The site on this resolvase/invertase-type recombinase catalytic domain-containing protein, from Eubacteriales, poses a mixed chemical problem. A helix presents a tryptophan and several aliphatic side chains, while the surrounding segments are rich in lysine and arginine, with some acidic groups among them. An antibody Fv has to cover the nonpolar surface without stranding those charges away from water or a partner.

Target sequence: MDKKNMKVAVYFRTATVPIEQKVWLYASSKSSEQAEWRDLSVEAMKHTAQQNGLVVAGVSTDSSRQLPPMERPGVQEMLAAVHEGRVGAVMMPSLRHLSRELGAILPVLAEFLKQKVHVRAKDASALSLPLFPKPPSKGKGGGAR

Starting Fv: VH: QVQLQESGPGLVKPSETLSLTCTVSGFSVSVDDWHWVRQAPGKGLEWLGVIDTYEVTKYNTPFTSRLTISVDTSKNQFSLKLSSVTAADTAVYYCARDDKYVIDHWGQGTLVTVSS VL: EIVLTQSPDFQSVTPKEKVTITCRASQSVDNDFHWYQQKPDQSPKLLIKHASTLESGIPSRFSGSGSGTDFTLTINSLEAEDAATYYCQQDYSFPETFGQGTKLEIK

Co-folded model of the target and the binder:
């Protein structure tokens, strides 16, 4: 299957999904030499998103953490998707993929809060609101909430 | 503060499996990268491998067929298994935390001797 | 894999003197490079991270410099408690590697 047919198929699938079920995946590596290890973690995140009933609307990565997060191409691509209303959530392995310094993380989190985009990362569970409900294992008894 | 404690048998017979556990306290095992490093008596430090928050591992090349690093989030532990050990595997084994893009905390280390 | 070569292997030093330890990487590691101190029968302790950033709680007599392939650890006024083995480390590329160590003793 060529790349053009793959892009069309992905676009069509995400266009019919409610925004609250759409997620952006972000990951970084310390260096380009560790990008393969990072990409394996991205594949694990895709699997986790599927298990939680989320549809991956896009993925961006950075191969260096040297730049401040707001200056990284992968973060900029994620923030563009956030600002354009293409996702209801962002997922990353941990917030350390943005920065080791809280002061550098906070501006990015502020953009997510401004756009009401949920953050899913293992070290941000206290900051994470329930992203989207998982399908119940049975039908609901009384109705929607 | 973060504390790391290695535990496991101090003596392992050749050809058997060396099994160690690192118990993490003061912090959750699920949010950082976790390393194993060893040091043979009188020798330098040798990096063995790392496991990330999604349990994706990377191992030092000589160990890829023998080494398994795993996490047990319910016990706040991560572990090392090294199969088919020889006398060359006698070392002090350290578990370590990688929090801010650097190994910043080390366990106390546990000596494992491989001997008949 | 990236080989880190420290110099010297061993140095006997008078208290209050300046000590310089060097580490050369076989290829560039940018600033993904760190220094550790290990006293006898103790675990390594992080001194300098990312080539030049002093770890919290480490005395200011320790400093690090360099980037790419050539790195230096400096102890500006040696104290008796600084007798230890010092290791450099890179975590730019897998496998992560350490230098062979530099043992400092007090005269």
């Amino acid at each position: 299957m060529d790349k053009k047919n793959m892009k069309v198929a992905v676009y069509f699938r995400t266009a019919t999904v409610p925004i609250e079920q759409k997620v952006w995946l972000y990951a970084s590596s310390k260096s380009s030499e560790q990008a393969e290890w990072r990409d394996l973690s991205v594949e694990a995140m895709k699997h986790t998103a599927q298990q939680n009933g989320l549809v991956v609307a896009g993925v961006s990565t950075d191969s260096s953490r040297q730049l401040p997060p707001m200056e990284r191409p992968g973060v900029q691509e994620m923030l563009a998707a956030v600002h354009e209303g293409r996702v209801g959530a962002v997922m990353m392995p941990s917030l350390r993929h943005l920065s080791r310094e809280l002061g550098a993380i906070l501006p990015v989190l502020a953009e997510f809060l401004k756009q009401k985009v949920h953050v899913r990362a293992k070290d941000a569970s206290a900051l994470s609101l329930p992203l989207f409900p998982k399908p119940p294992s049975k039908g609901k008894g009384g109705g929607a909430r | 503060q973060v504390q790391l404690q290695e535990s496991g048998p101090g003596l392992v017979k050749p050809s058997e499996t060396l099994s160690l556990t690192c118990t993490v306290s003061g912090f959750s095992v699920s949010v950082d990268d976790w390393h194993w490093v060893r040091q043979a008596p009188g020798k330098g430090l040798e990096w063995l491998g790392v496991i990330d928050t999604y349990e994706v591992t990377k191992y030092n090349t000589p160990f890829t067929s023998r080494l398994t690093i795993s996490v047990d989030t319910s016990k706040n532990q991560f572990s090392l298994k090294l199969s088919s050990v020889t006398a060359a595997d006698t070392a002090v084994y350290y578990c370590a935390r990688d929090d801010k893009y650097v190994i910043d905390h080390w366990g106390q280390g546990t000596l494992v001797t491989v001997s008949s | 894999e990236i080989v880190l070569t420290q110099s010297p292997d061993f140095q006997s030093v008078t208290p209050k003197e300046k000590v310089t330890i060097t580490c050369r990487a076989s290829q560039s590691v940018d600033n993904d490079f760190h220094w550790y101190q290990q006293k006898p029968d103790q675990s390594p302790k992080l001194l300098i991270k990312h080539a030049s950033t002093l770890e919290s709680g480490i005395p200011s007599r320790f400093s690090g410099s360099g980037s790419g392939t050539d790195f230096t650890l400096t102890i500006n006024s040696l104290e008796a408690e600084d007798a230890a083995t010092y290791y450099c480390q890179q975590d730019y590329s897998f496998p992560e590697t350490f230098g062979q160590g530099t043992k400092l003793e007090i005269k």

Both structures and outcomes are computed rather than measured, with each shift in binding reflecting how a prediction rates that variant's interface. Binder residues carry H: for the heavy chain or L: for the light chain, and target residues have no prefix. Numbering runs sequentially along each chain. The template is the best design so far, beginning with the starting Fv.

## Variant 1: H:D99F

We evaluate H:D99F, and this binder is predicted to bind more weakly than the template. H:Asp99, in CDR-H3, only grazes Arg96, and phenylalanine finds no stable partner. A backbone hydrogen bond to Lys30 shifts from H:Tyr101 to L:Asp91. Removing a negative charge beside this basic patch may be the cost. The aspartate stays.

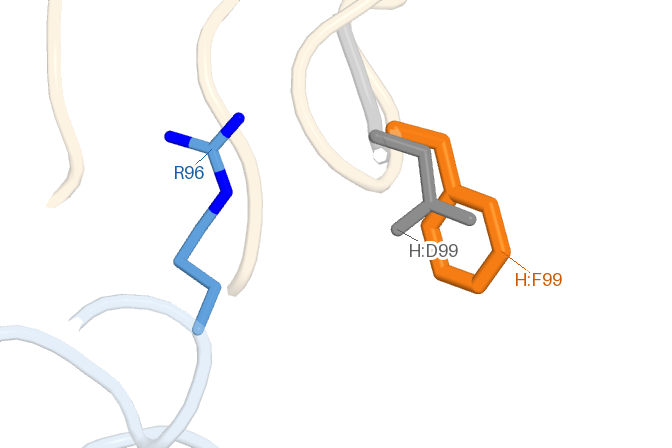
H:D99F beside Arg96, with the old side chain in gray, the new one in orange and target residues in blue. Only one of the repeated predictions is pictured each time, with dashes for its possible hydrogen bonds; the text counts only contacts that most of the models share.

## Variant 2: H:V50Y

Once H:V50Y is made, the binder is expected to grip the target far more loosely than the template does. H:Val50, in CDR-H2, rests against Trp37. With tyrosine, the complex has no reliable predicted arrangement, so there are no new contacts to interpret. The larger ring plausibly crowds the target's indole, and valine is kept.

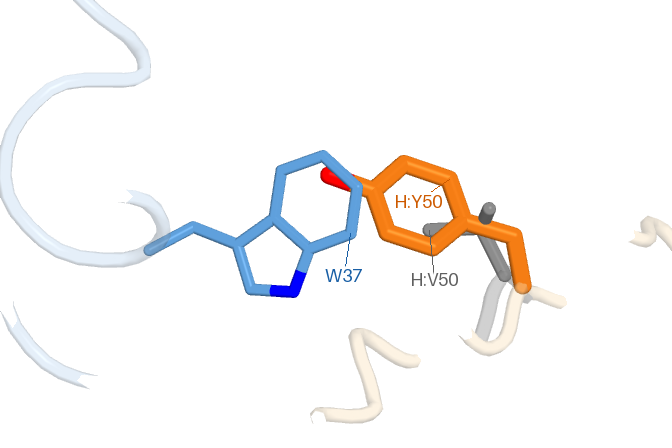
H:V50Y near Trp37, with the variant laid onto the earlier design's pose.

## Variant 3: H:D52L

The H:D52L variant shows greatly reduced predicted binding. H:Asp52, in CDR-H2, lies against Trp37 and hydrogen-bonds to Ser41, whereas the leucine variant cannot be placed with confidence. Leucine has a similar branched shape but no oxygen on its side chain, which suggests that this spot needs a hydrogen-bond acceptor. The change is dropped.

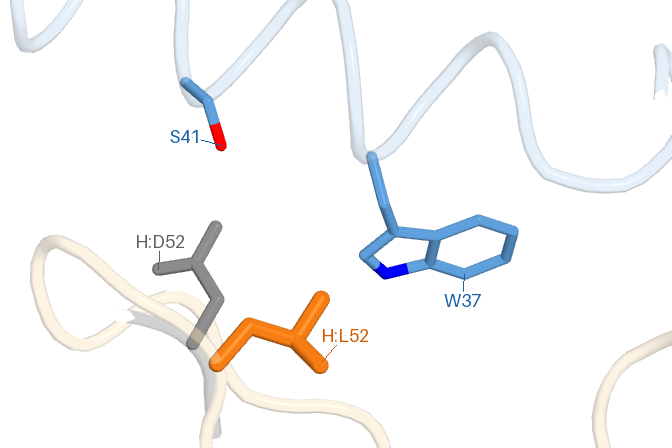
H:D52L with Trp37 and Ser41.

## Variant 4: H:T57F

Given H:T57F, the variant is expected to roughly equal the template in binding. Threonine and phenylalanine alike only brush Trp37 from this CDR-H2 position, so the ring seems to find little to cover. Elsewhere, L:Asp32 comes against Lys30 and H:Val31 leaves Lys122. The template is unchanged.

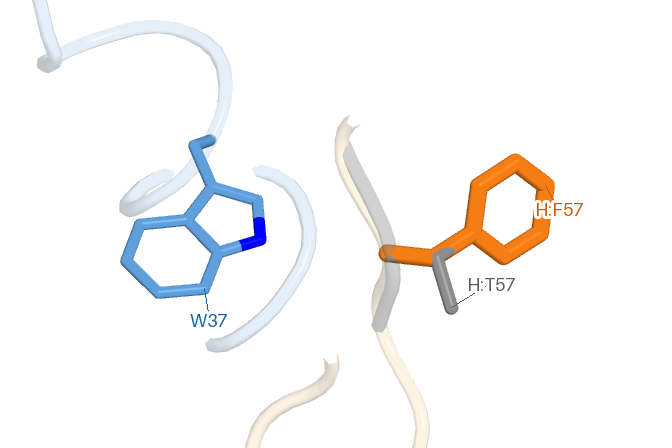
H:T57F beside Trp37.

## Variant 5: L:D32H

The L:D32H change is predicted to leave this binder far better able to bind the target. L:Asp32, in CDR-L1, hardly reaches Lys30 or Gln66. Histidine settles against Lys30 and hydrogen-bonds to its backbone, although H:Thr53 loses its backbone hydrogen bond to Lys122.

An aspartate near a lysine looks attractive, but a ring that offers both packing surface and a hydrogen bond appears to fit this loop better. Lys30 also already has acidic partners in H:Asp98 and L:Asp91. This variant becomes the template.

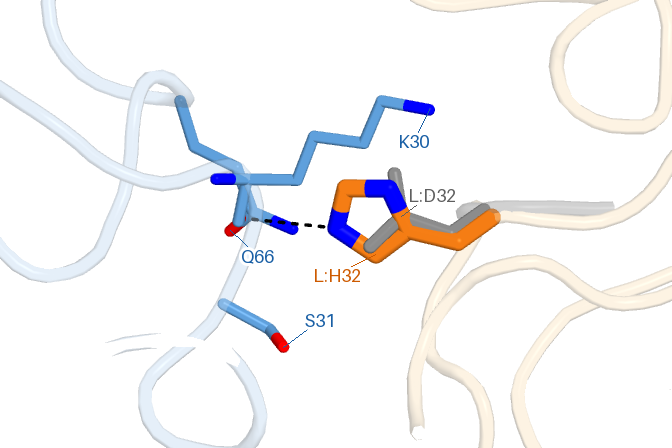
L:D32H with Lys30, Ser31 and Gln66.

## Variant 6: H:D32E and H:I51D

The computed outcome of H:D32E with H:I51D is a large loss of binding. H:Asp32, in CDR-H1, only skims Arg96, as H:Ile51, in CDR-H2, does Trp37. The variant yields no dependable pose, and those marginal contacts do not explain the loss. A charge replacing isoleucine could disturb the loop's own packing, but the changes are not tested separately. Neither is kept.

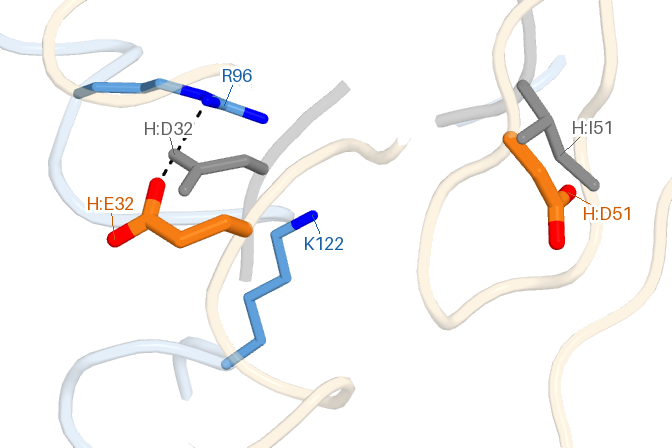
H:D32E and H:I51D with Arg96 and Lys122.

## Variant 7: H:Y54F

We evaluate H:Y54F, which is modelled as binding more weakly than the template. H:Tyr54, in CDR-H2, nestles among Ala44, Met45, Thr48, Met91, Pro93 and Lys122. Phenylalanine keeps these neighbours except Met91, and H:Thr53 regains its backbone hydrogen bond to Lys122. The hydroxyl has no identified hydrogen bond here, so it may simply help fill this largely nonpolar pocket. Tyrosine stays.

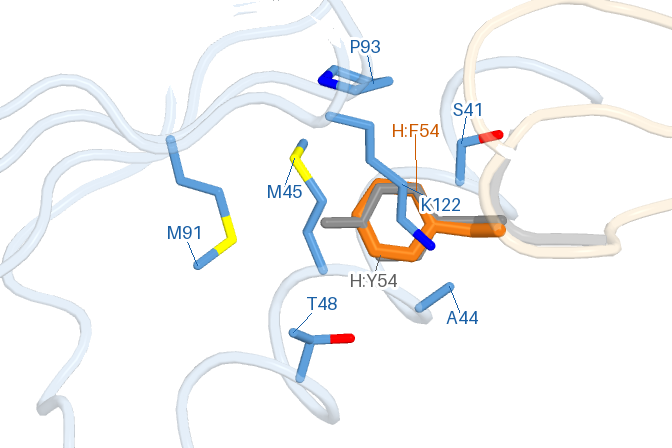
H:Y54F among Ala44, Met45, Thr48, Met91, Pro93 and Lys122.

## Variant 8: H:Y54W

Once H:Y54W is made, the binder is predicted to hold the target more loosely than the template does. Tryptophan meets the same residues as phenylalanine and likewise misses Met91. Since a smaller and a larger ring both fall short, the pocket seems to suit tyrosine's particular length and shape. The change is set aside.

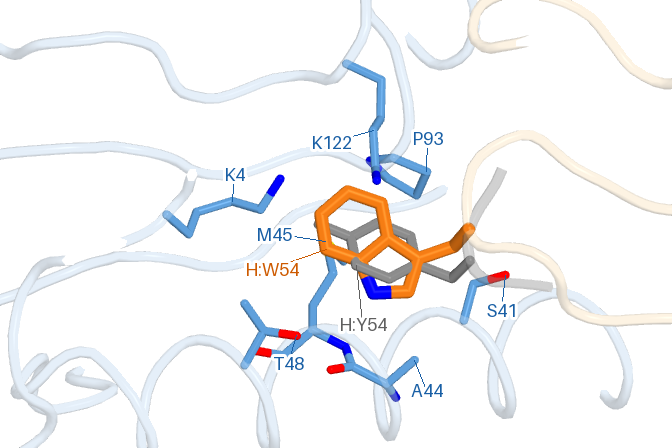
H:Y54W among Ala44, Met45, Thr48, Pro93 and Lys122.

## Variant 9: H:T57W and H:K58L

The variant carrying H:T57W and H:K58L shows sharply reduced computed binding. Both original CDR-H2 residues sit at the fringe of Trp37, and the new complex is too uncertain to read. Adding bulk while removing a charge could alter the loop, but the contacts give no explanation, and neither change can be singled out. Both are discarded.

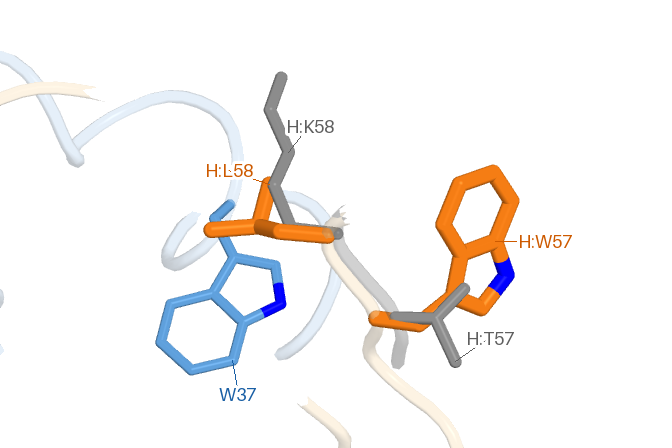
H:T57W and H:K58L near Trp37, with the variant laid onto the earlier design's pose.

## Variant 10: H:D52Y

Given H:D52Y, the variant is expected to fall far short of the template in binding. Tyrosine still touches Trp37 but loses the aspartate's hydrogen bond to Ser41. Trp37 also loses its packing with H:Val50 and its hydrogen bond to the H:Val56 backbone. New packing, of H:Lys58 on Trp37 and of H:Thr53 on Pro93 and Lys122, does not compensate. Together with the leucine result, this points to a need for a small polar partner for Ser41. Aspartate is retained.

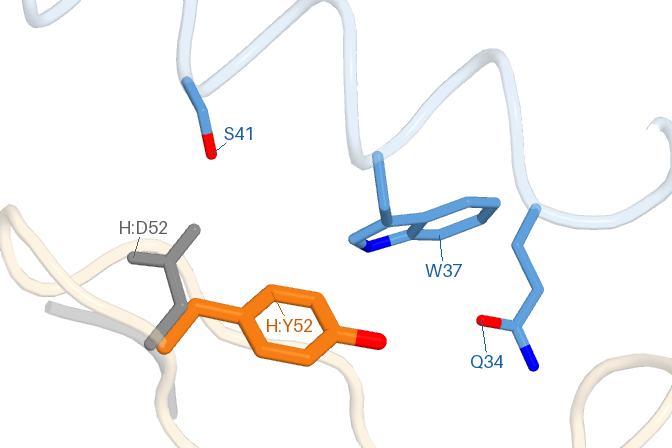
H:D52Y with Gln34, Trp37 and Ser41.

## Variant 11: L:F94N

The L:F94N change is predicted to leave this binder less able to bind the target. L:Phe94, in CDR-L3, covers Gln34 and Trp37. Asparagine keeps Gln34 but loses Trp37, even as H:Lys58 moves against that indole. A short amide is probably a poor substitute for a broad aromatic surface, and phenylalanine stays.

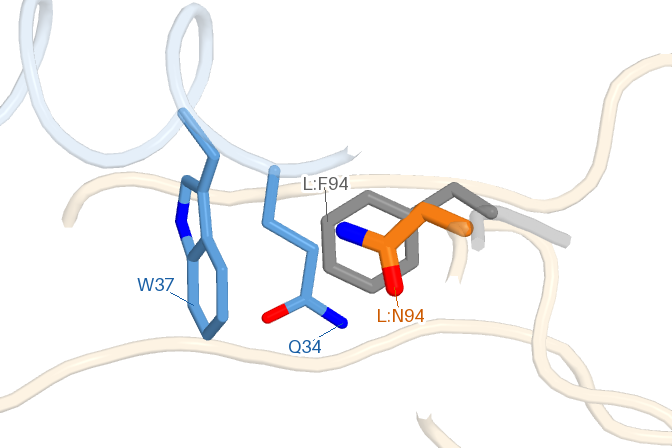
L:F94N with Gln34 and Trp37.

## Variant 12: H:Y101F

The predicted outcome of H:Y101F is a large loss of binding. H:Tyr101, in CDR-H3, lies among Lys30, Arg65, Arg96, Ser99 and Arg100. It hydrogen-bonds to the backbones of Arg96 and Arg100, and through its own backbone to Lys30.

Phenylalanine keeps the packing except at Ser99 but loses those hydrogen bonds, while H:Thr53 recovers its backbone bond to Lys122. The hydroxyl likely fixes the ring against the target's main chain and steadies the surrounding loop. The template keeps tyrosine.

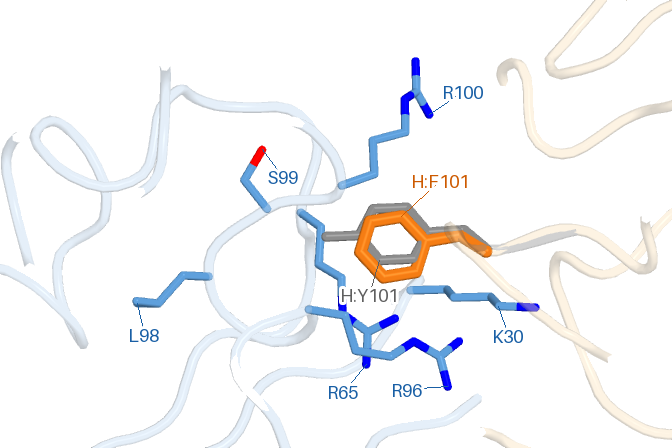
H:Y101F among Lys30, Arg65, Arg96, Leu98, Ser99 and Arg100.

## Variant 13: L:Y92Q

We evaluate L:Y92Q, and this binder is computed to bind about as strongly as the template. L:Tyr92, in CDR-L3, leans on Ser31 and Glu33, with a hydrogen bond from its backbone to Ser31. Glutamine preserves that bond and trades the packing for a hydrogen bond to Glu33, while L:Asp91 gains packing against Lys30. The exchange appears roughly even and is not carried forward.

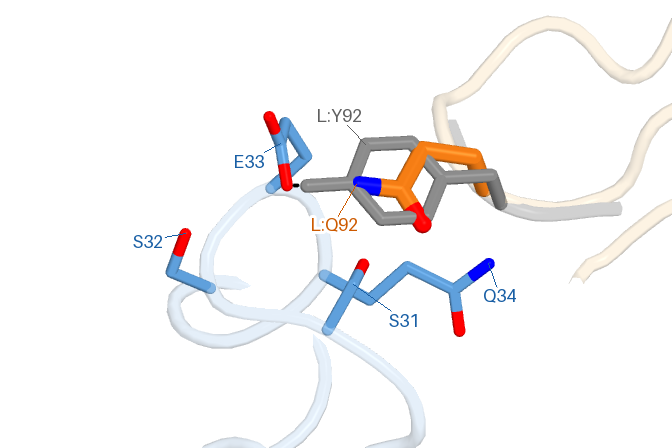
L:Y92Q with Ser31, Ser32, Glu33 and Gln34.

## Variant 14: H:K58F and L:H50Q

Once H:K58F and L:H50Q are made, the binder is expected to grip more loosely than the template does. H:Phe58 remains as peripheral to Trp37 as the lysine it replaces. In CDR-L2, L:His50 rests against Arg100 and hydrogen-bonds to it, whereas glutamine makes no lasting contact. That loss is a plausible cause, though the pairing leaves it unproven. Neither change is adopted.

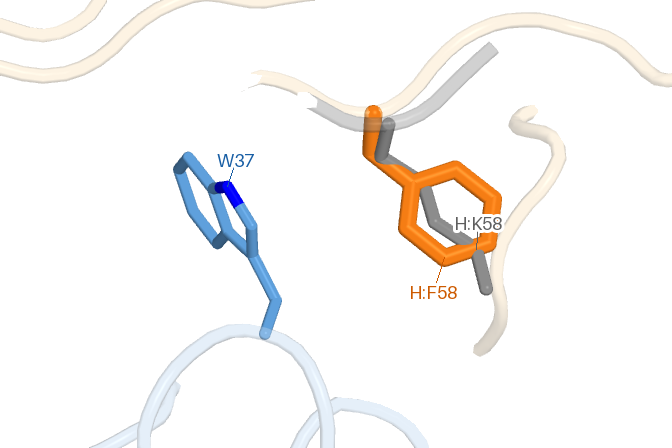
H:K58F beside Trp37.

## Variant 15: L:Y92K

The L:Y92K variant shows improved predicted binding. Lysine gives up tyrosine's packing on Ser31 but keeps the backbone hydrogen bond to it, still lies along Glu33, and adds a salt bridge to that carboxylate. Elsewhere, H:Thr53 closes on Pro93 and Lys122 and regains its backbone bond to the latter, while H:Tyr101 loses packing with Ser99 and Arg100.

Neutral glutamine also reaches Glu33, yet without a predicted gain, so the complementary charge is the likely advantage. This variant becomes the template, carrying L:D32H with it.

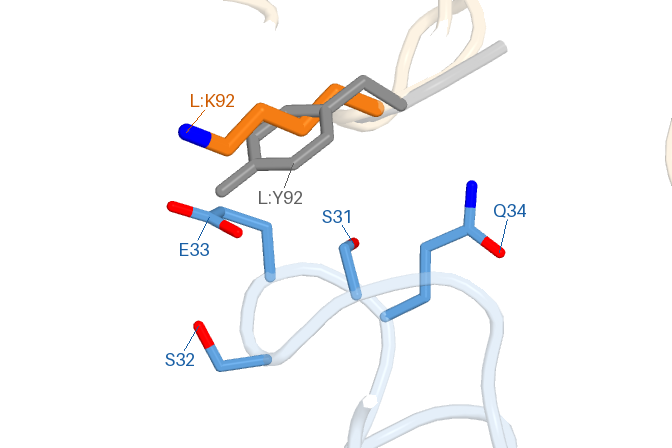
L:Y92K with Ser31, Ser32, Glu33 and Gln34.

## Variant 16: H:D33E and H:K100L

The modelled outcome of H:D33E with H:K100L is a gain in binding. In CDR-H1, H:Glu33 touches Trp37, as the template's aspartate does. In CDR-H3, H:Lys100 lies against Arg100, whereas leucine sits against Arg65, Arg96 and His97 and hydrogen-bonds through its backbone to Arg65.

Other CDR-H1 contacts shift. H:Ser30 gains packing and a hydrogen bond with Asp123, H:Val31 moves from Lys122 and Asp123 to Ser125, and H:Asp32 loses a salt bridge to Arg100. Leucine may relieve charge repulsion while covering the nonpolar stems of the arginines, but its contribution cannot be separated from the glutamate's. Both changes are kept.

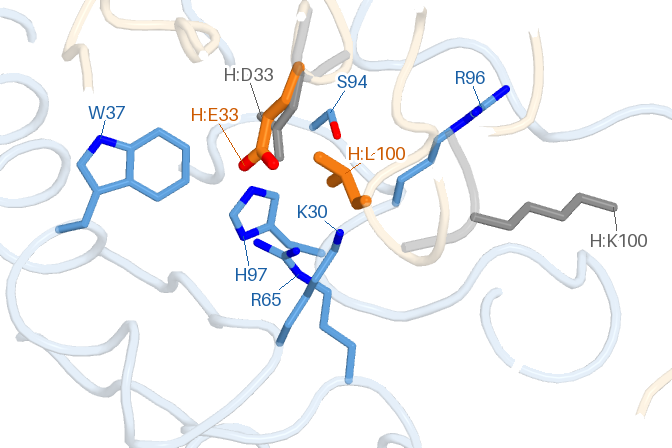
H:K100L and H:D33E with Lys30, Trp37, Arg65, Ser94, Arg96 and His97, with the old binder laid onto the new pose.

## What the predictions favor

The best design combines L:D32H, L:Y92K, H:D33E and H:K100L. It is predicted to bind far better than the starting Fv, and its interface is modelled with confidence.

Final Fv: VH: QVQLQESGPGLVKPSETLSLTCTVSGFSVSVDEWHWVRQAPGKGLEWLGVIDTYEVTKYNTPFTSRLTISVDTSKNQFSLKLSSVTAADTAVYYCARDDLYVIDHWGQGTLVTVSS VL: EIVLTQSPDFQSVTPKEKVTITCRASQSVDNHFHWYQQKPDQSPKLLIKHASTLESGIPSRFSGSGSGTDFTLTINSLEAEDAATYYCQQDKSFPETFGQGTKLEIK

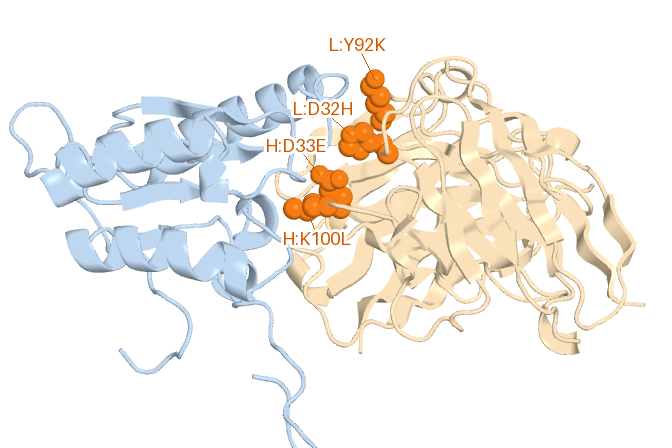
The whole final complex, with the target in pale blue, the binder in pale orange and the side chains that differ from the start as orange spheres.

Along the target's Trp37 helix, the predictions favor a close match of shape: compact H:Val50 and aromatic L:Phe94 against the indole, small polar H:Asp52 facing Ser41, and H:Tyr54 in the pocket by Met45 and Pro93. At the Lys30 to Glu33 loop, they favor a hydrogen-bonding ring, L:His32, and a positive side chain, L:Lys92. The lysine still touches Glu33 in the final model, although its salt bridge is no longer seen.

At the arginine-rich patch, they favor H:Tyr101 with its hydroxyl on the Arg96 backbone, and acidic H:Asp99, which pairs with Arg100 in the final model. Support for nonpolar H:Leu100 together with H:Glu33, and for keeping L:His50, rests on paired changes only.

The predictions argue against bulky replacements for H:Val50 or H:Asp52, against removing the hydroxyl of H:Tyr54 or H:Tyr101, and against a small polar residue in place of L:Phe94. No variant that introduces phenylalanine, tyrosine or tryptophan improves predicted binding, so added bulk is best avoided unless it has a specific target partner to fit.